# Side-chain replacements in a minibinder against a Photobacterium phasin domain

Target, a phasin domain-containing protein from Photobacterium: MKDKLVGIYTTYQLRGTLIQGCNRLENSISTDVRTAFDDYAIVAKDYILEGKRLLNEELSAVDVVEWETLLAKAGNHYKQKFNQLTLTELKQECQQLAREMTTINKQVIALKSQ

Starting binder: MEKEVEEFFKKKIEEIKKDGNQTYFQFKVLLELYKQAKGPLRAKILKWLEKMAKEIEEEKKKQ

Folding the sequences together gives this model.
Amino acid sequence: MKDKLVGIYTTYQLRGTLIQGCNRLENSISTDVRTAFDDYAIVAKDYILEGKRLLNEELSAVDVVEWETLLAKAGNHYKQKFNQLTLTELKQECQQLAREMTTINKQVIALKSQ
Amino acid sequence: MEKEVEEFFKKKIEEIKKDGNQTYFQFKVLLELYKQAKGPLRAKILKWLEKMAKEIEEEKKKQ
Repeated sequence: MKDKLVGIYTTYQLRGTLIQGCNRLENSISTDVRTAFDDYAIVAKDYILEGKRLLNEELSAVDVVEWETLLAKAGNHYKQKFNQLTLTELKQECQQLAREMTTINKQVIALKSQ
Repeated sequence: MEKEVEEFFKKKIEEIKKDGNQTYFQFKVLLELYKQAKGPLRAKILKWLEKMAKEIEEEKKKQ
């Protein structure tokens, strides 16, 4: 469970970068990505907060700073990758991302029912 | 050793994706952090990756 909560929080931390990576696409696709992440922030709220707490509990203060630095670096890497794709390639990536987040949201809802 | 760890988890990520389990995305992010991390943080991330892989295998056996 603890590893899942850290993953849930990390996904939340990357949301802005991933949404921005899809912004040059048509509104229907960019809106689907944004909506899926907005839904995630709602359905996973308590898990996001617990994941943040666990990360700070498990890591030293120095390691938390390194984690945040590495996560920002990973986000910039994703953004650069998305910016270099053709529109056809980017459409495929962002449609997949929206589907992935929709499925993750269903999994989070199922986890809450347990 | 580090390349072997990367290849192992790359293969695990593809298995998880092929099985329709969308936690592969979270694996991808953690693996990227592992590749860049050093010292105690790197060791901690590896433990989390191993634990996630074990939990997914256990869930798979129940289905």

All structures, gains, losses and neutral effects described here were computed rather than measured.

## Candidate 1: E32Q

E32Q was a probable wash for predicted binding. In the binder's second helix, E32 only grazed target A74, and glutamine made similarly faint contact with target A74 and H77. The replacement removed a negative charge while preserving length, suggesting that the charge contributed little. The starting design remained the baseline.

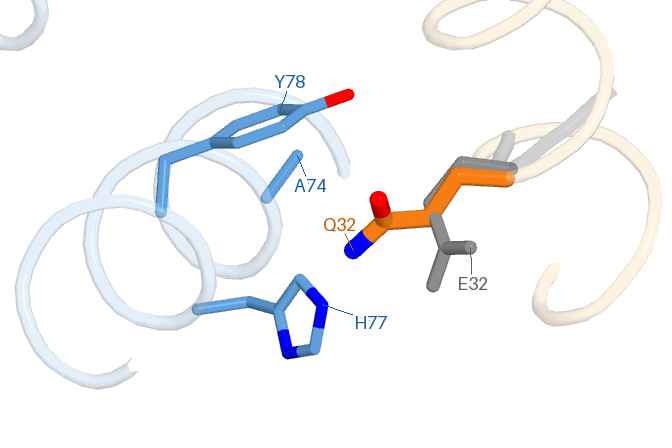
E32Q beside target A74, H77 and Y78, with the old side chain in gray, the new one in orange and target residues in blue. Dashes in these pictures mark polar contacts in a single prediction; the text goes by what most predictions agree on, which may be fewer bonds.

## Candidate 2: Q36N

Q36N made predicted binding stronger and entered the baseline. Near the end of the second helix, Q36 had rested against target L70 and hydrogen-bonded to target K73. Asparagine, one methylene shorter, simply lay against K73. Binder L41 gained contact with L70, while binder E59 lost its salt bridge to target K4. The shorter amide may have let the two leucines meet, outweighing the lost polar interactions.

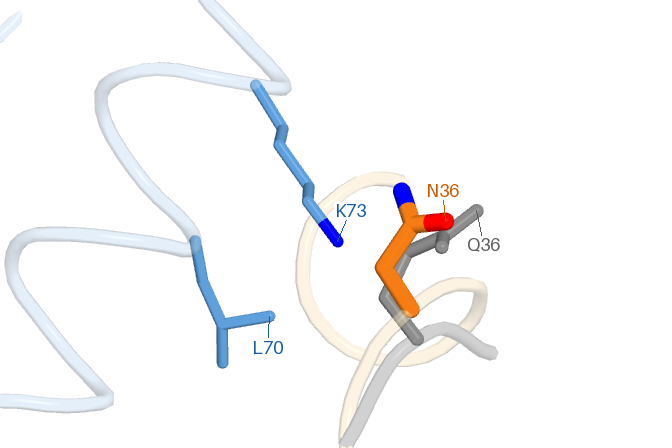
Q36N with target L70 and K73.

## Candidate 3: F25I

The F25I variant was predicted to bind more strongly than the baseline, and replaced it. In the second helix, F25 had touched target T11, L18 and L97, whereas isoleucine retained only L97. A compact hydrophobic group may have fitted more easily than a rigid ring, although the contacts alone did not explain the gain.

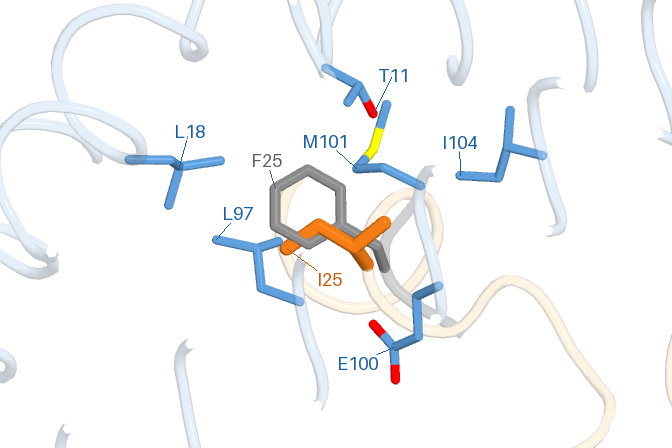
F25I among target T11, L18, L97, E100, M101 and I104.

## Candidate 4: A37W

With A37W, predicted binding suffered severely. Binder A37, in the loop between the second and third helices, had set its methyl group against target L70. The tryptophan variant could not be placed reliably on the target, so its contacts were unknown. The large indole probably found no room where the two proteins approached so closely. Alanine was kept.

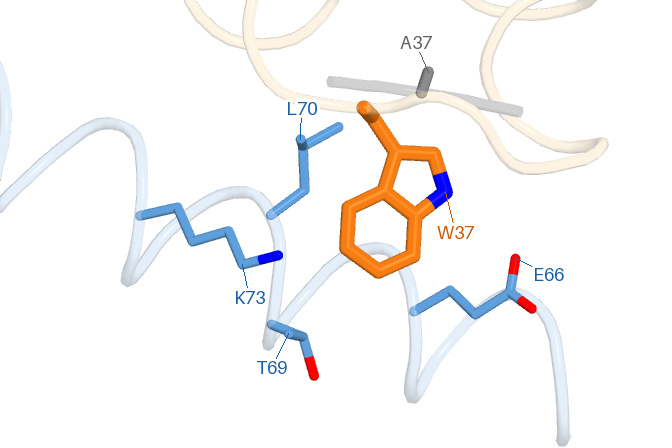
A37W near target E66, T69, L70 and K73.

## Candidate 5: L30K

L30K was expected to weaken the complex greatly. Binder L30, in the second helix, had made a nonpolar contact with target V6. Lysine instead hydrogen-bonded to the backbone of target D3. Some contacts formed elsewhere, but binder V29 lost target T10 and Y78, and binder Q26 lost target I104. One hydrogen bond was probably poor compensation for bringing a charge into hydrophobic surroundings, and leucine stayed.

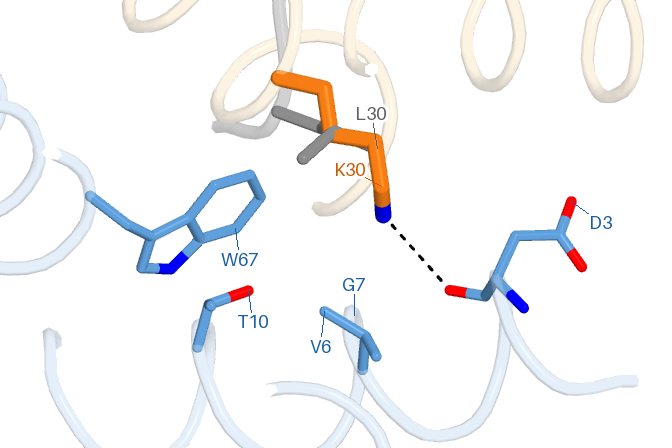
L30K with target D3, V6, G7, T10 and W67.

## Candidate 6: E32D

E32D was a probable impairment to predicted binding. In this baseline, binder E32 lay along target A74, H77 and Y78. Aspartate exchanged those contacts for a hydrogen bond to Y78, and binder I25 and Q26 lost their contacts with target L97 and I104, respectively. Since the charge was the same, the likely cause was shorter reach, and the replacement was dropped.

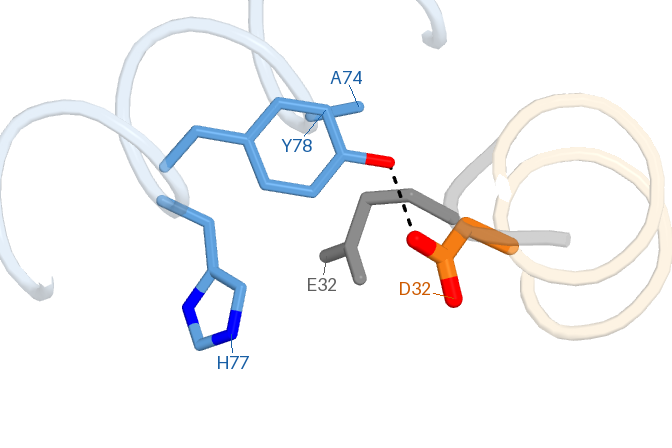
E32D beside target A74, H77 and Y78.

## Candidate 7: K28D+V29H

K28D+V29H strengthened predicted binding, and both replacements joined the baseline. In the second helix, K28 had formed a salt bridge with target E93 but also sat near the like charge of target K81. Aspartate had neither interaction and merely brushed target Y78.

Binder V29 had touched target T10, L14 and Y78. Histidine kept the latter two and traded T10 for T11, to which it also hydrogen-bonded. Several contacts shifted elsewhere, including a new one between binder Q26 and target I8. Relief of repulsion and the new hydrogen bond were both plausible benefits, but neither replacement was tried alone.

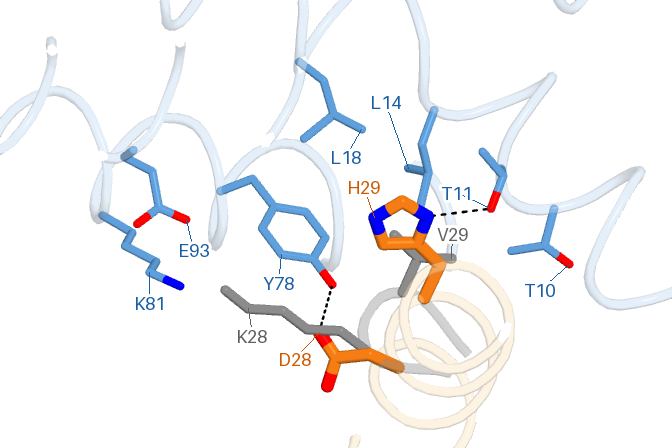
K28D+V29H with target T10, T11, L14, L18, Y78, K81 and E93.

## Candidate 8: H29F

The H29F variant was a weaker predicted binder than the baseline. Phenylalanine preserved histidine's contacts with target T11, L14 and Y78 and added L18, but could not hydrogen-bond to T11. Binder Q26 also lost its contact with target I8 and its hydrogen bond to target Y40. The site apparently valued a ring with a polar atom above extra hydrophobic surface, and histidine was retained.

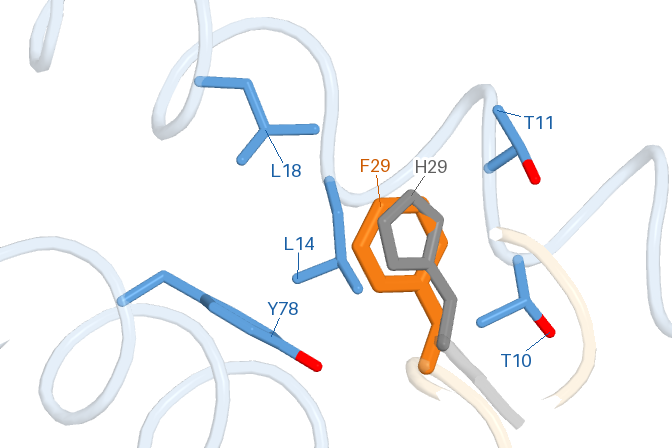
H29F among target T10, T11, L14, L18 and Y78.

## Candidate 9: E32Q

E32Q, now alongside binder D28 and H29, did not appreciably change predicted binding. Glutamine covered target A74, H77 and Y78 just as glutamate had. Taken with the aspartate result, this suggested that length mattered more than negative charge. The baseline kept E32.

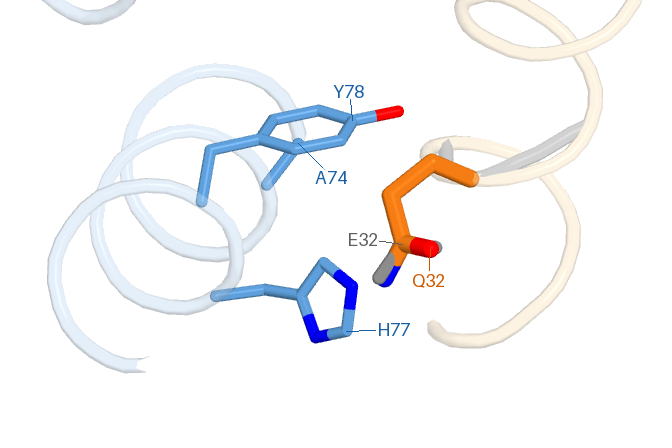
E32Q against target A74, H77 and Y78.

## Candidate 10: H29R+E32R

H29R+E32R was expected to destabilize the complex severely. Binder H29 had hydrogen-bonded to target T11, and both original residues had leaned on target Y78. No dependable bound arrangement emerged for the variant. Two long, positive side chains a helical turn apart may have crowded this partly nonpolar surface, but the damage could not be assigned to either one. Neither was kept.

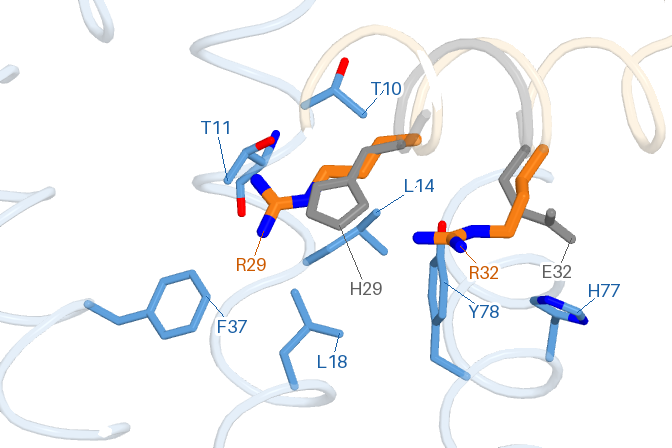
H29R+E32R laid onto the earlier design's pose, with target T10, T11, L14, L18, F37, H77 and Y78.

## Candidate 11: K44T

K44T was a probable improvement in predicted binding and was carried forward. In the binder's third helix, K44 had hydrogen-bonded to the backbone of target E58 and formed a salt bridge with target D63. Threonine gave up both and settled against target L59, while binder W48 gained a hydrogen bond to E58. Exposed salt bridges often contribute little because water competes for the charges, so a short side chain meeting the leucine may have been worth more.

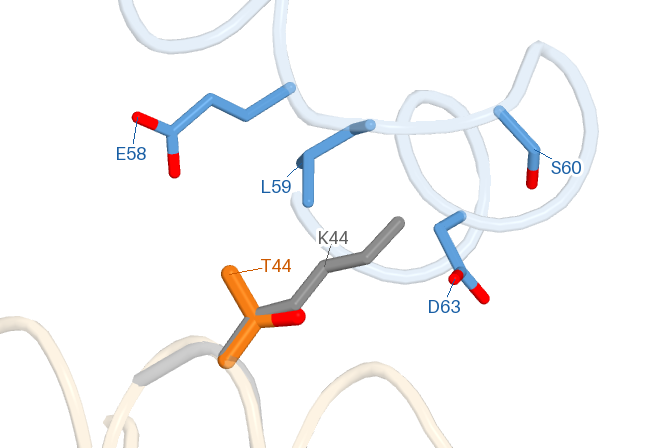
K44T with target E58, L59, S60 and D63.

## Candidate 12: K17S

K17S made predicted binding weaker and was discarded. In the binder's first helix, K17 had only skimmed target Q96, and serine made no lasting contact. However, contacts with target E100, T103 and I104 passed from binder Q22 to binder T23. The loss may therefore have been indirect, with serine, a poorer helix former, altering how the start of the second helix was presented.

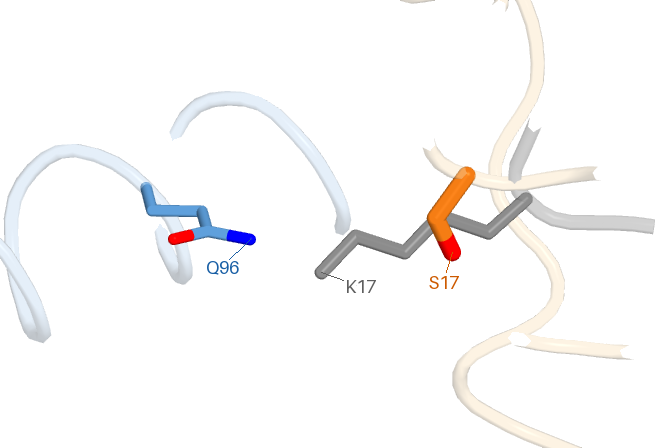
K17S near target Q96.

## Candidate 13: W48R

The W48R variant was about equal to the baseline in predicted binding. From the third helix, W48 had spread across target V6, L55, E58, L59 and W67 and hydrogen-bonded to E58. Arginine kept the V6 contact and formed a salt bridge with E58, while binder L30 lost W67 and binder T44 moved from L59 to E58. The charge pair may have offset the lost nonpolar contact. Tryptophan remained in the baseline.

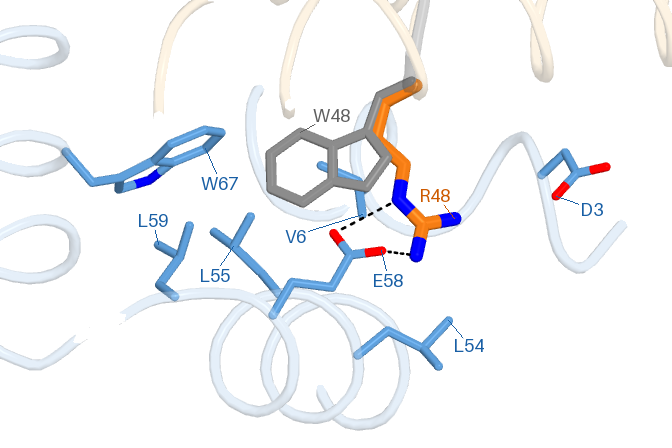
W48R with target D3, V6, L54, L55, E58, L59 and W67.

## Candidate 14: Q26P

Q26P did great harm to predicted binding and was not retained. In the second helix, Q26 had lain against target G7 and I8 and hydrogen-bonded to target Y40. Proline kept the first two contacts but lost the hydrogen bond, and binder Q22 lost its own to target Q107. Lacking a backbone amide hydrogen, proline may also have distorted the helix and displaced its neighbors.

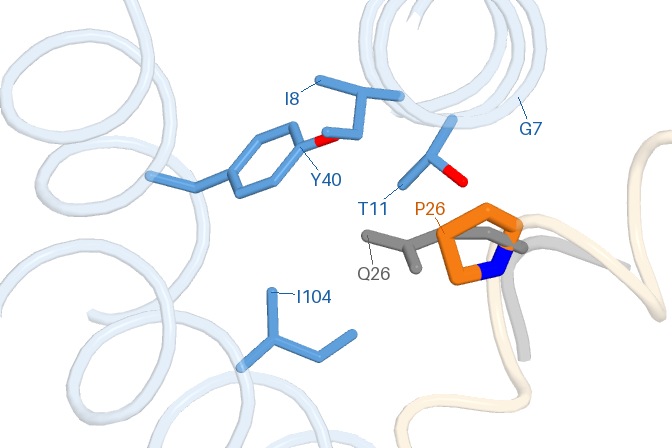
Q26P with target G7, I8, T11, Y40 and I104.

## Candidate 15: E32Q+W48R

E32Q+W48R was expected to leave the stability of the complex essentially unchanged. Binder Q32 kept its contacts with target A74, H77 and Y78 and added a hydrogen bond to H77. Binder R48 again traded most of tryptophan's contacts for a salt bridge with target E58. Two individually neutral replacements thus showed no evident cooperation, and the baseline stood.

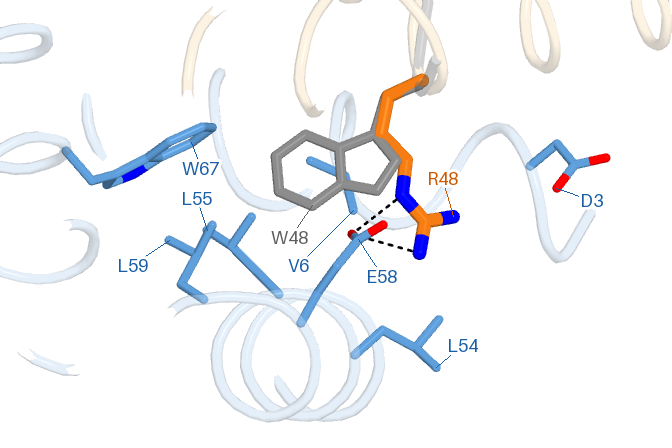
The W48R replacement of this pair, with target D3, V6, L54, L55, E58, L59 and W67.

## Candidate 16: E32Q

E32Q alone, on the baseline carrying T44, was again a probable wash for predicted binding. Glutamine matched glutamate's contacts with target A74, H77 and Y78 and hydrogen-bonded to H77. That bond may simply have replaced one to water, giving little net gain. Glutamate was kept.

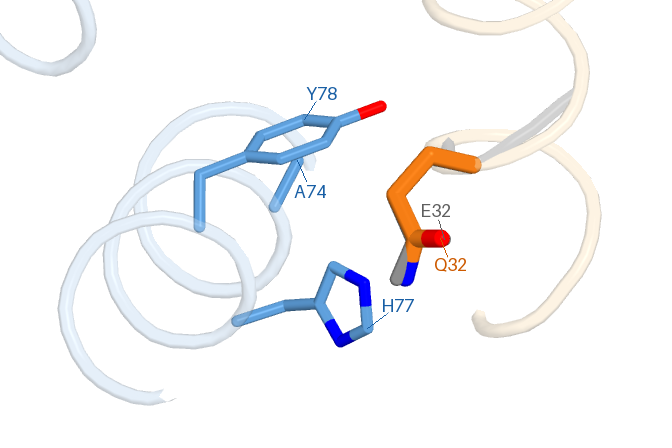
E32Q next to target A74, H77 and Y78.

## The resulting design

The best design was candidate 11, carrying F25I+K28D+V29H+Q36N+K44T. Its predicted binding was far better than that of the starting design, and its interface was modelled with confidence.

Final binder: MEKEVEEFFKKKIEEIKKDGNQTYIQFDHLLELYKNAKGPLRATILKWLEKMAKEIEEEKKKQ

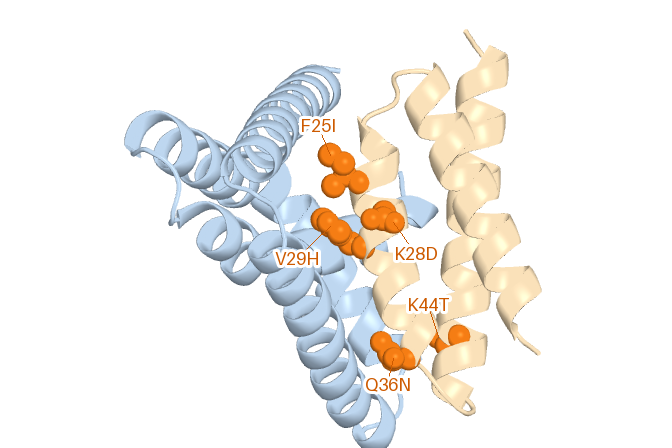
The whole final complex, with the target in pale blue, the binder in pale orange and the side chains that differ from the start as orange spheres.

## What the target wanted from a binder

The predictions favored a hydrophobic core supplied by the second and third helices. Binder L30, L33, L41, I45 and W48 gathered around target W67, with A37 against target L70 and T44 against target L59. Of these, 30 preferred leucine to lysine, 37 alanine to tryptophan, and 44 threonine to lysine, while 48 accepted tryptophan or an arginine paired with target E58. Binder L33, L41 and I45 were never varied, so their importance rested on contacts alone.

Along the second helix, the predictions favored compact isoleucine at 25, finally facing target E100, M101 and I104, and polar groups of suitable reach nearby. These were glutamine at 26 for target Y40, histidine at 29 for target T11 (introduced together with D28), glutamate or glutamine at 32 along target H77 and Y78, and asparagine at 36 beside target K73.

The changes to avoid, by the same predictions, were bulk at 37, lysine at 30, proline at 26 and paired arginines at 29 and 32, followed by phenylalanine at 29, aspartate at 32 and serine at 17. Overall, fit appeared to matter more than simply adding hydrogen bonds, salt bridges or hydrophobic bulk.